# Side-chain substitutions in a minibinder against a cupin domain

The binder covered a patch of β-strands and adjoining loops on a cupin type-2 domain-containing protein. Leucine and isoleucine side chains lay across this surface, beside a loop bearing a proline and a histidine, with lysines, threonines and a glutamate around them.

Target sequence: MTQSYAEAGEVIDVGPLGDALESTKTTTLVKTDDLEIIRLILKAGKSLPSHTAQGILIIQCLEGRVRFKALGKEHELTTGQLLHLPDKAPHAVECLEPAALLLTIIHSRNPTPPMNEVDEASEESFPASDPPAWTGTKGS

The starting design was a minibinder of 67 residues in three helices: SYIRNQMISIFRKLVKKYRLSKSQRQEARAYLELFIKEAGINEKSDENDANVFRVMMIQFAKTIKYQ

Co-folded model of the target and the binder:
Amino acid sequence: MTQSYAEAGEVIDVGPLGDALESTKTTTLVKTDDLEIIRLILKAGKSLPSHTAQGILIIQCLEGRVRFKALGKEHELTTGQLLHLPDKAPHAVECLEPAALLLTIIHSRNPTPPMNEVDEASEESFPASDPPAWTGTKGS
Amino acid sequence: SYIRNQMISIFRKLVKKYRLSKSQRQEARAYLELFIKEAGINEKSDENDANVFRVMMIQFAKTIKYQ
């Protein structure tokens, strides 16, 4: 299948989008086993819920302004500013002025996936007590 | 709304793609609901909202799958 991510050594232009900001879509720019780079486009007033990332997160404001909440603190990031978070640090973002953010996630060690992750359709059978039988099919 | 329906479709595809367990799907569903609330998904939402959700949901699914 064709992949649209940048290859090693390929130049990616992340300069300010300016007037193109509102028409540019959020996309993943790089995806390898070791890292991901995402350009995130946000409109003013949008918030992203708190979550953790699998790896170190570097968040850079390419343009605009966001409020970033992590490690018990709030910071406003604007053009040219960045910060990093350690593995598994919870974080949240609120967009204050239309923004483009560059997210780099440096993956932690790659653990073996749990062997217990099986096809859920085969395990997930409907509950044995699914209600229709309780409506008195054979109460008499 | 149209964008909310797109996000539900994205959610369902990612649950299948990453083969999330039952408990992992519950976590991912909670994330979808939280995203709708916090990102203010409504009738004024646009396709970028769905794109933001897609990339964030991918990161969330990978995090819960491999942590």
């Amino acid at each position: 299948m064709t992949q649209s991510y940048a290859e090693a050594g390929e130049v990616i232009d992340v300069g300010p989008l300016g007037d193109a900001l509102e028409s540019t879509k959020t996309t993943t720019l790089v995806k390898t086993d070791d890292l991901e780079i995402i350009r995130l486009i946000l409109k003013a007033g949008k918030s992203l819920p708190s979550h953790t990332a699998q790896g170190i997160l570097i968040i850079q404001c390419l343009e605009g302004r966001v409020r970033f909440k992590a490690l018990g603190k709030e910071h406003e990031l604007t053009t040219g500013q960045l910060l990093h978070l350690p593995d598994k640090a919870p974080h949240a973002v609120e967009c204050l002025e239309p923004a483009a953010l560059l997210l780099t996630i440096i993956h932690s060690r790659n653990p073996t996936p749990p062997m217990n992750e099986v096809d859920e359709a085969s395990e997930e059978s409907f509950p044995a007590s699914d209600p229709p039988a309780w409506t008195g099919t054979k109460g008499s | 709304s149209y964008i909310r329906n797109q996000m539900i479709s994205i959610f369902r595809k990612l649950v299948k793609k990453y083969r999330l367990s039952k408990s992992q799907r519950q976590e991912a569903r909670a994330y979808l609901e939280l995203f709708i609330k916090e990102a203010g998904i409504n009738e004024k939402s646009d396709e970028n909202d769905a794109n933001v959700f897609r990339v964030m949901m991918i990161q969330f699914a990978k995090t819960i799958k491999y942590q």

All structures and outcomes described here came from computational prediction, and none was measured in an experiment. Each candidate was made from the best design so far, called the parent sequence, and compared with it. Wherever a candidate could be placed reliably, the binder also moved on the target, so contacts could change far from a substitution.

## Leu34 to Trp and Phe35 to Gly

Both substitutions fell in the binder's second helix, where Leu34 rested on target Pro49 and Phe35 covered target Leu48 and Pro49. The candidate scored below the parent sequence.

Trp34 still reached the proline, but Gly35 made no lasting contact. Binder Tyr31 also left target His51, and binder Ala39 lost its backbone hydrogen bond to target Lys46. Glycine removes a broad nonpolar surface and tends to destabilize helices, though the bulky tryptophan may have shared the blame.

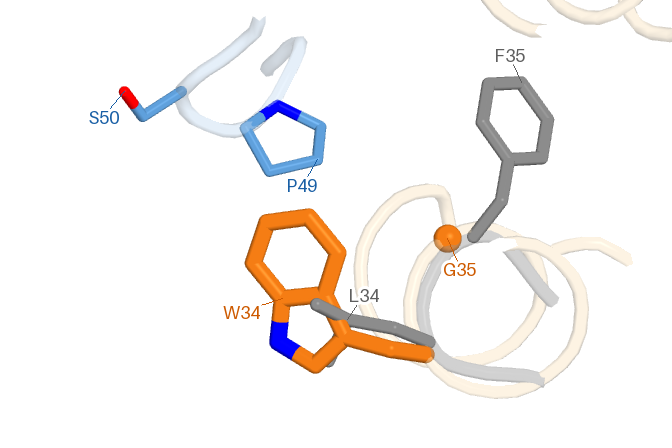
Leu34 to Trp and Phe35 to Gly near target Pro49 and Ser50, with the old binder overlaid on the new, old side chains in gray, new in orange and target residues in blue. In every panel, a dashed line is a polar contact in that particular model; the description keeps to bonds found in a majority of the models.

## Arg19 to Gln

Arg19, in a binder loop, only grazed target Glu117 and Val118. With glutamine there, predicted binding was essentially unchanged, and the parent sequence was kept. Gln19 found no regular partner, and binder Met56 slipped off target Leu48. The arginine probably contributed little.

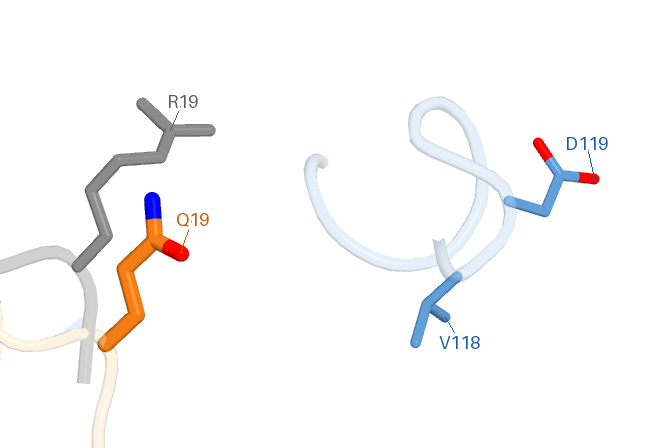
Arg19 to Gln, with target Val118 and Asp119.

## Leu34 to Phe

Binder Leu34, which lay against target Pro49, was next replaced alone. This candidate was predicted to bind more weakly. Phe34 stayed on the proline, but binder Tyr31 again lost target His51, suggesting that an aromatic ring at position 34 disturbed the seating of the second helix.

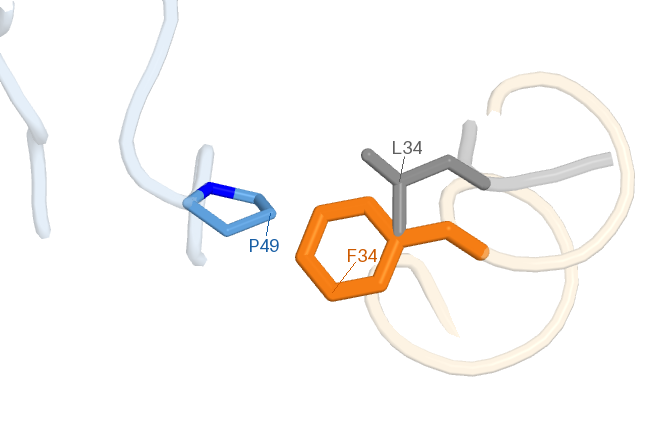
Leu34 to Phe beside target Pro49.

## Tyr66 to His

Near the binder's C-terminus, Tyr66 brushed target Gln54, Pro111 and Pro113. The histidine candidate scored about level with the parent sequence and was not retained.

His66 settled against target Gln54. Binder Lys17 moved away from the like charge of target Lys31, while binder Tyr31 lost target His51, so small gains and losses may have cancelled.

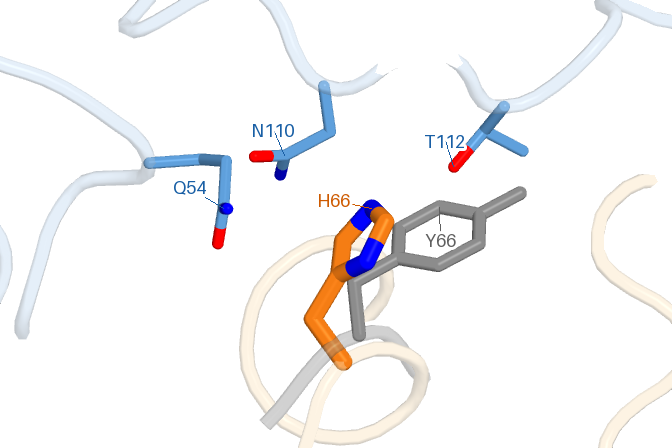
Tyr66 to His with target Gln54, Asn110 and Thr112, the old binder superimposed on the new.

## Lys22 to Arg and Leu34 to Ile

In the binder's second helix, Lys22 had no persistent target contact and Leu34 touched target Pro49. The pair made little difference to predicted binding and was set aside.

Arg22 remained free and Ile34 kept the proline contact. Binder Met56 gained target Leu40, and binder Lys62 gained target Gln54. Position 34 appeared to tolerate an aliphatic side chain of leucine's size.

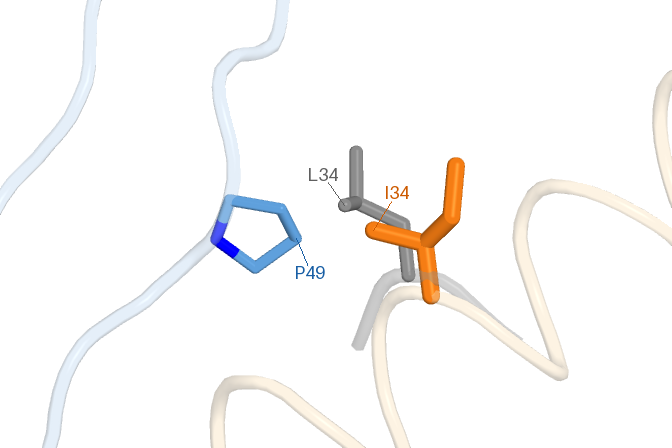
Leu34 to Ile next to target Pro49.

## Asp49 to Glu and Val55 to Met

In the binder's third helix, Asp49 formed a salt bridge with target Lys46, and Val55 sat on target Ile38. Lengthening both side chains gave a candidate that scored below the parent sequence.

Glu49 preserved the salt bridge, and Met55 reached target Leu103 as well as Ile38. These contacts did not explain the decline, and neither substitution could be singled out.

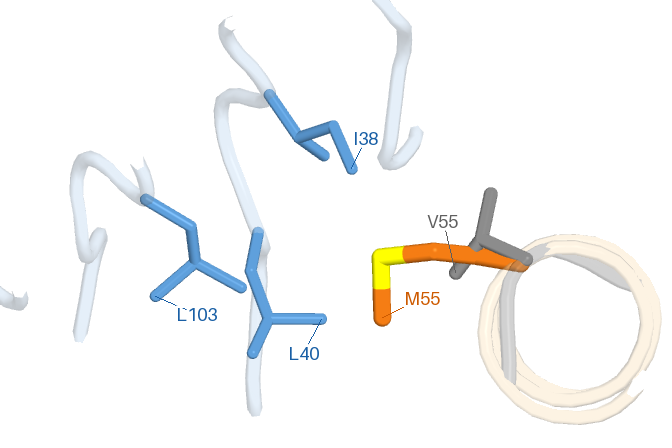
Val55 to Met among target Ile38, Leu40 and Leu103, with the old binder overlaid on the new.

## Arg19 to Asn

Binder Arg19, with its faint contacts to target Glu117 and Val118, was now changed to asparagine. The candidate scored much like the parent sequence, which stayed in place. Asn19 did not engage the target, although binder Lys17 gained a salt bridge to target Glu120. As with glutamine, this loop position seemed to matter little.

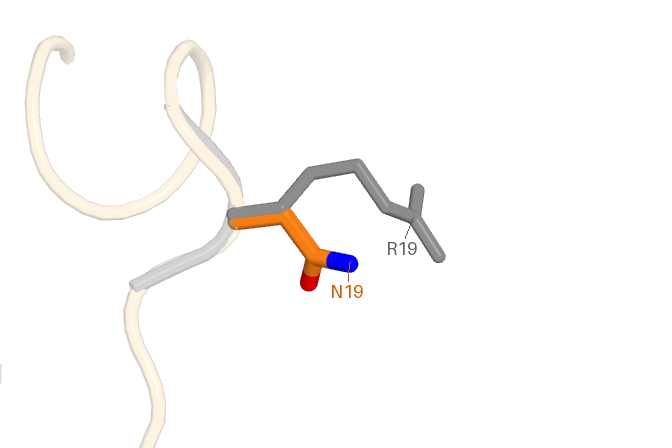
Arg19 to Asn, with the old binder overlaid on the new and no target residue near enough to draw.

## Met56 to Ile

Met56, midway along the binder's third helix, leaned on target Leu48. The isoleucine candidate was predicted to bind far more tightly and became the parent sequence.

Ile56 touched both Leu48 and His51 of the target. Binder Tyr31 gained a hydrogen bond to the backbone of target Pro49, while binder Gln59 met target Ala53 and bonded to the backbone of target Gln54. Isoleucine is branched and less flexible than methionine, and its compact shape probably let both helices seat better.

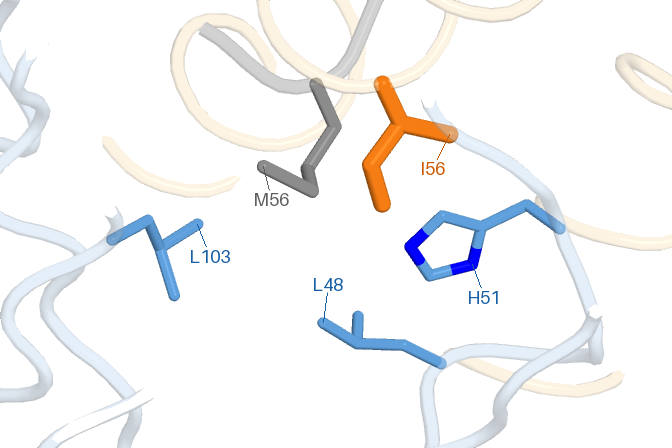
Met56 to Ile with target Leu48, His51 and Leu103.

## Arg25 to Glu and Arg29 to Leu

In the new parent sequence, both of these second-helix arginines formed salt bridges with target Glu124, and Arg29 also lay against target Phe126. Predicted binding hardly changed, and the substitutions were not kept. Neither Glu25 nor Leu29 held on to the target, which suggested that these peripheral salt bridges were worth little.

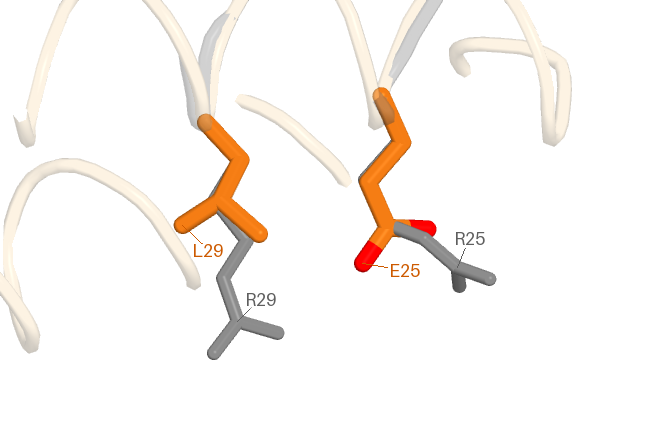
Arg25 to Glu and Arg29 to Leu, with the old binder overlaid on the new and no target residue within drawing range.

## Val55 to Glu

Binder Val55 made a nonpolar contact with target Ile38. With glutamate in its place, the candidate scored far below the parent sequence.

Glu55 still touched Ile38 and hydrogen-bonded to target Thr28, but it lay close to target Glu36. Charge repulsion and the cost of partly burying a carboxylate probably outweighed the new bond.

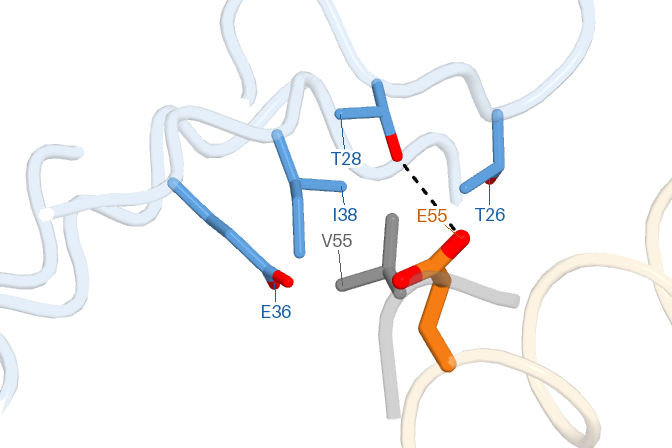
Val55 to Glu among target Thr26, Thr28, Glu36 and Ile38.

## Val52 to Tyr

Val52, in the binder's third helix, nestled among target Thr26, Leu40 and Leu48. The tyrosine candidate was predicted to bind far more weakly. It could not be placed reliably on the target, so its contacts were unknown. Most likely the ring was too large for a space that suited valine.

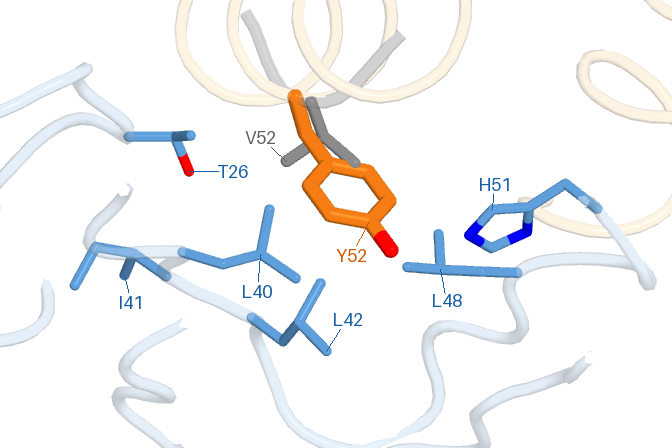
Val52 to Tyr, overlaid on the parent sequence's placement, with target Thr26, Leu40, Ile41, Leu42, Leu48 and His51.

## Asp46 to Tyr and Gln59 to Val

Asp46, in a binder loop, formed a salt bridge with target Lys43. Gln59, in the third helix, hydrogen-bonded to target Glu36 and the backbone of target Gln54, and touched target Ala53 and Ile105. The double substitution scored far below the parent sequence.

No trustworthy arrangement of the complex emerged. Tyrosine lacks aspartate's charge and valine lacks glutamine's amide, so either loss, or both, could have been responsible.

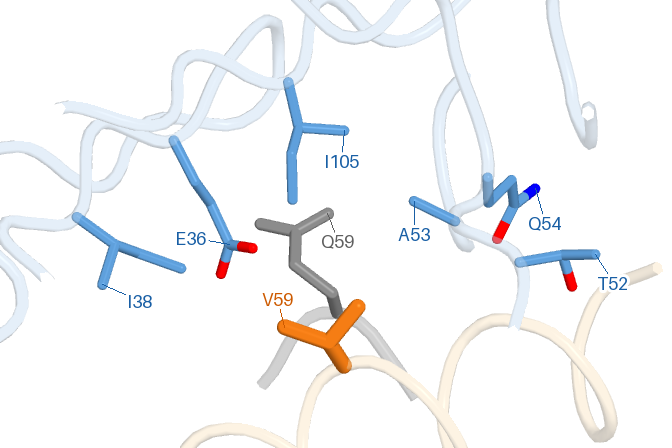
Gln59 to Val with target Glu36, Ile38, Thr52, Ala53, Gln54 and Ile105.

## Phe35 to Leu

The ring of binder Phe35 spanned target Leu48 and Pro49. With leucine, the binder was predicted to bind much more weakly.

Leu35 kept the proline but no longer reached target Leu48. Nonpolar character alone was apparently insufficient without the ring's reach, a reading consistent with the earlier glycine candidate.

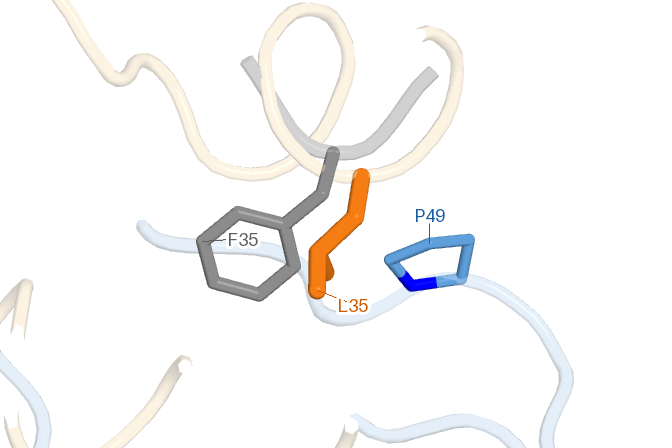
Phe35 to Leu beside target Pro49, the old binder superimposed on the new.

## Phe60 to Gln

Phe60, in the binder's third helix, made only glancing contact with target Thr52. The glutamine candidate scored above the parent sequence and replaced it.

Gln60 lay against target His51 and hydrogen-bonded to the backbone of target Thr52. Binder Thr63 gained a hydrogen bond to target Gln54 while leaving target Lys88. An amide probably suited this loop because it could pair with exposed backbone groups, as a phenyl ring could not.

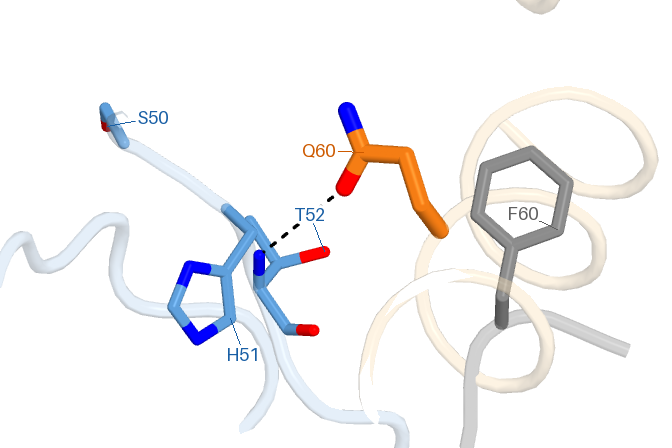
Phe60 to Gln with target Ser50, His51 and Thr52.

## Gln6 to Arg and Arg54 to Lys

Neither Gln6 in the binder's first helix nor Arg54 in its third touched the target consistently. The candidate scored on a par with the parent sequence and was not carried forward. Both new side chains also stayed free, which probably explained the indifference, although binder Val52 picked up target Leu42.

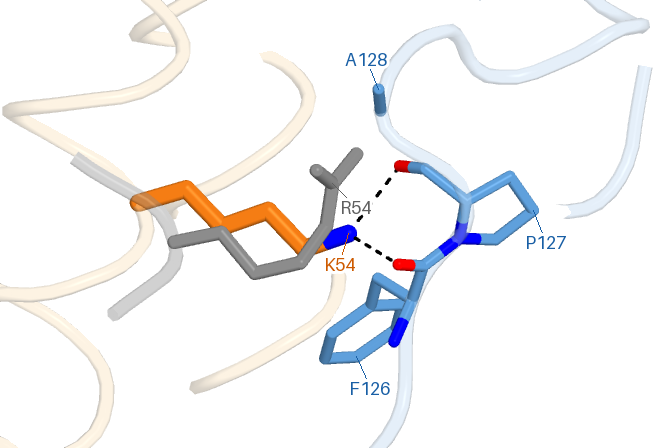
Arg54 to Lys, with target Phe126, Pro127 and Ala128.

## Asp49 to Trp

Binder Asp49, the salt-bridge partner of target Lys46, was this time changed alone. The result scored far below the parent sequence.

Trp49 rested on target Lys46 and Leu48, but the salt bridge was gone, as was the backbone hydrogen bond between binder Ala39 and target Ser47. Lost charge and added bulk may both have mattered, since the earlier glutamate candidate kept the charge yet also declined, albeit alongside another substitution.

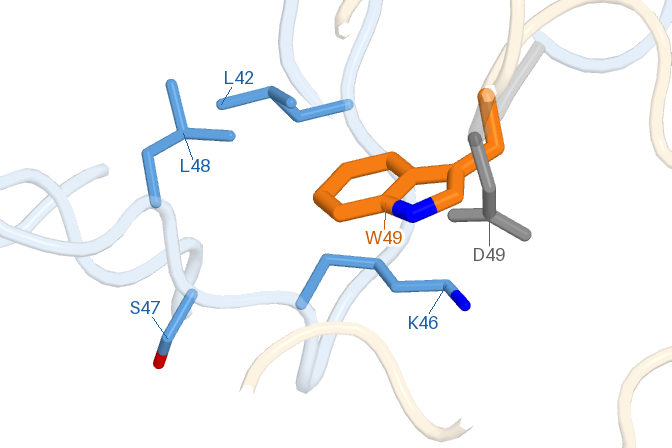
Asp49 to Trp with target Leu42, Lys46, Ser47 and Leu48.

## Tyr31 to Phe and Glu38 to Thr

In the binder's second helix, Tyr31 touched target Pro49 and His51 and hydrogen-bonded to the proline's backbone, while Glu38 touched only the proline. This candidate was predicted to bind more tightly, and both substitutions entered the parent sequence.

Phe31 kept the ring contacts without the hydrogen bond, and Thr38 met target Ser47, Leu48 and Pro49. Binder Ile8, Arg29 and Leu32 also gathered against target Trp134. The short threonine may have fitted the strand more closely, but the effects of the two substitutions could not be separated.

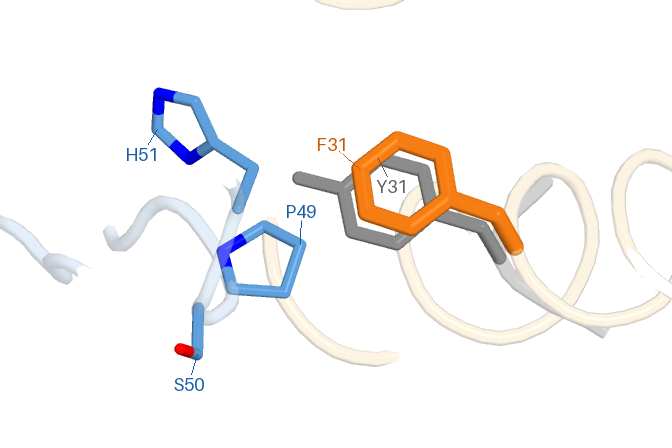
Tyr31 to Phe with target Pro49, Ser50 and His51.

## Lys37 to Glu and Asn48 to Thr

Lys37, in the binder's second helix, had no stable target partner. Asn48, at the start of the third, hydrogen-bonded to the backbones of target Thr26 and Ile41 and to the Thr26 side chain. The candidate was predicted to bind more weakly and was dropped.

Glu37 stayed clear of the target, and Thr48 exchanged the asparagine's bonds for a hydrogen bond to target Lys43. Binder Val52 traded target Thr26 for Leu42, and binder Asp49 gained a salt bridge to target Lys43. Loss of the asparagine's network was the likelier cause, though it was not tested alone.

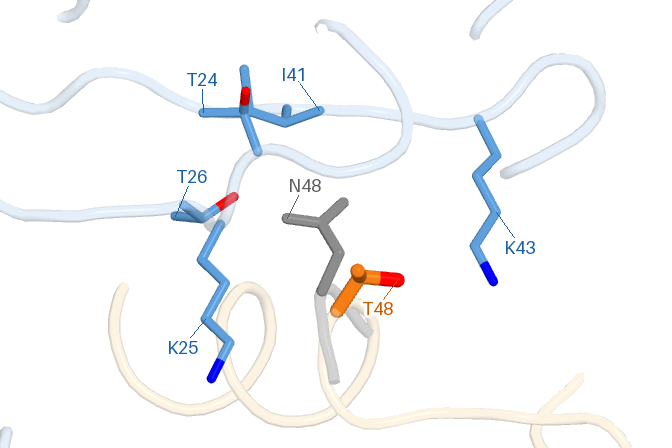
Asn48 to Thr with target Thr24, Lys25, Thr26, Ile41 and Lys43.

## The final design and what the predictions favored

The best design carried Tyr31 to Phe, Glu38 to Thr, Met56 to Ile and Phe60 to Gln. It scored far above the start, and its interface was modelled with confidence.

Final sequence: SYIRNQMISIFRKLVKKYRLSKSQRQEARAFLELFIKTAGINEKSDENDANVFRVIMIQQAKTIKYQ

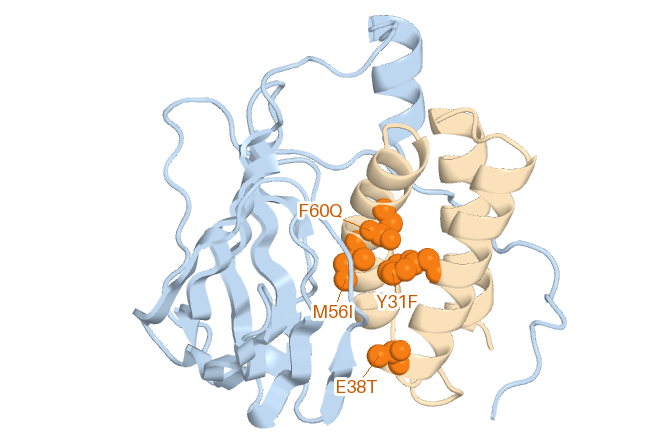
The whole final complex, with the target in pale blue, the binder in pale orange and side chains that differ from the start as orange spheres.

The predictions favored compact, branched nonpolar residues on the binder's third helix. Val52, Val55 and Ile56 together covered target Thr26, Ile38, Leu40, Leu48 and His51. On the second helix, they favored an aromatic ring at position 35 across target Leu48 and Pro49, leucine or isoleucine at 34, and Phe31 combined with Thr38.

Around this core, the favored designs matched polar groups to the target. Binder Asp46 and Asp49 paired with target Lys43 and Lys46, and the amides of binder Asn48, Gln59 and Gln60 bonded to exposed target backbone. Binder Gln59 and Lys62 also engaged target Glu36. The substitutions tried at binder positions 6, 19, 22, 25, 29, 54 and 66 made little predicted difference.

The predictions argued against a large ring at binder position 49 or 52, a negative charge at 55, an aromatic residue at 34 and a smaller side chain at 35. Paired substitutions also cautioned against giving up binder Asp46, Asn48 or Gln59.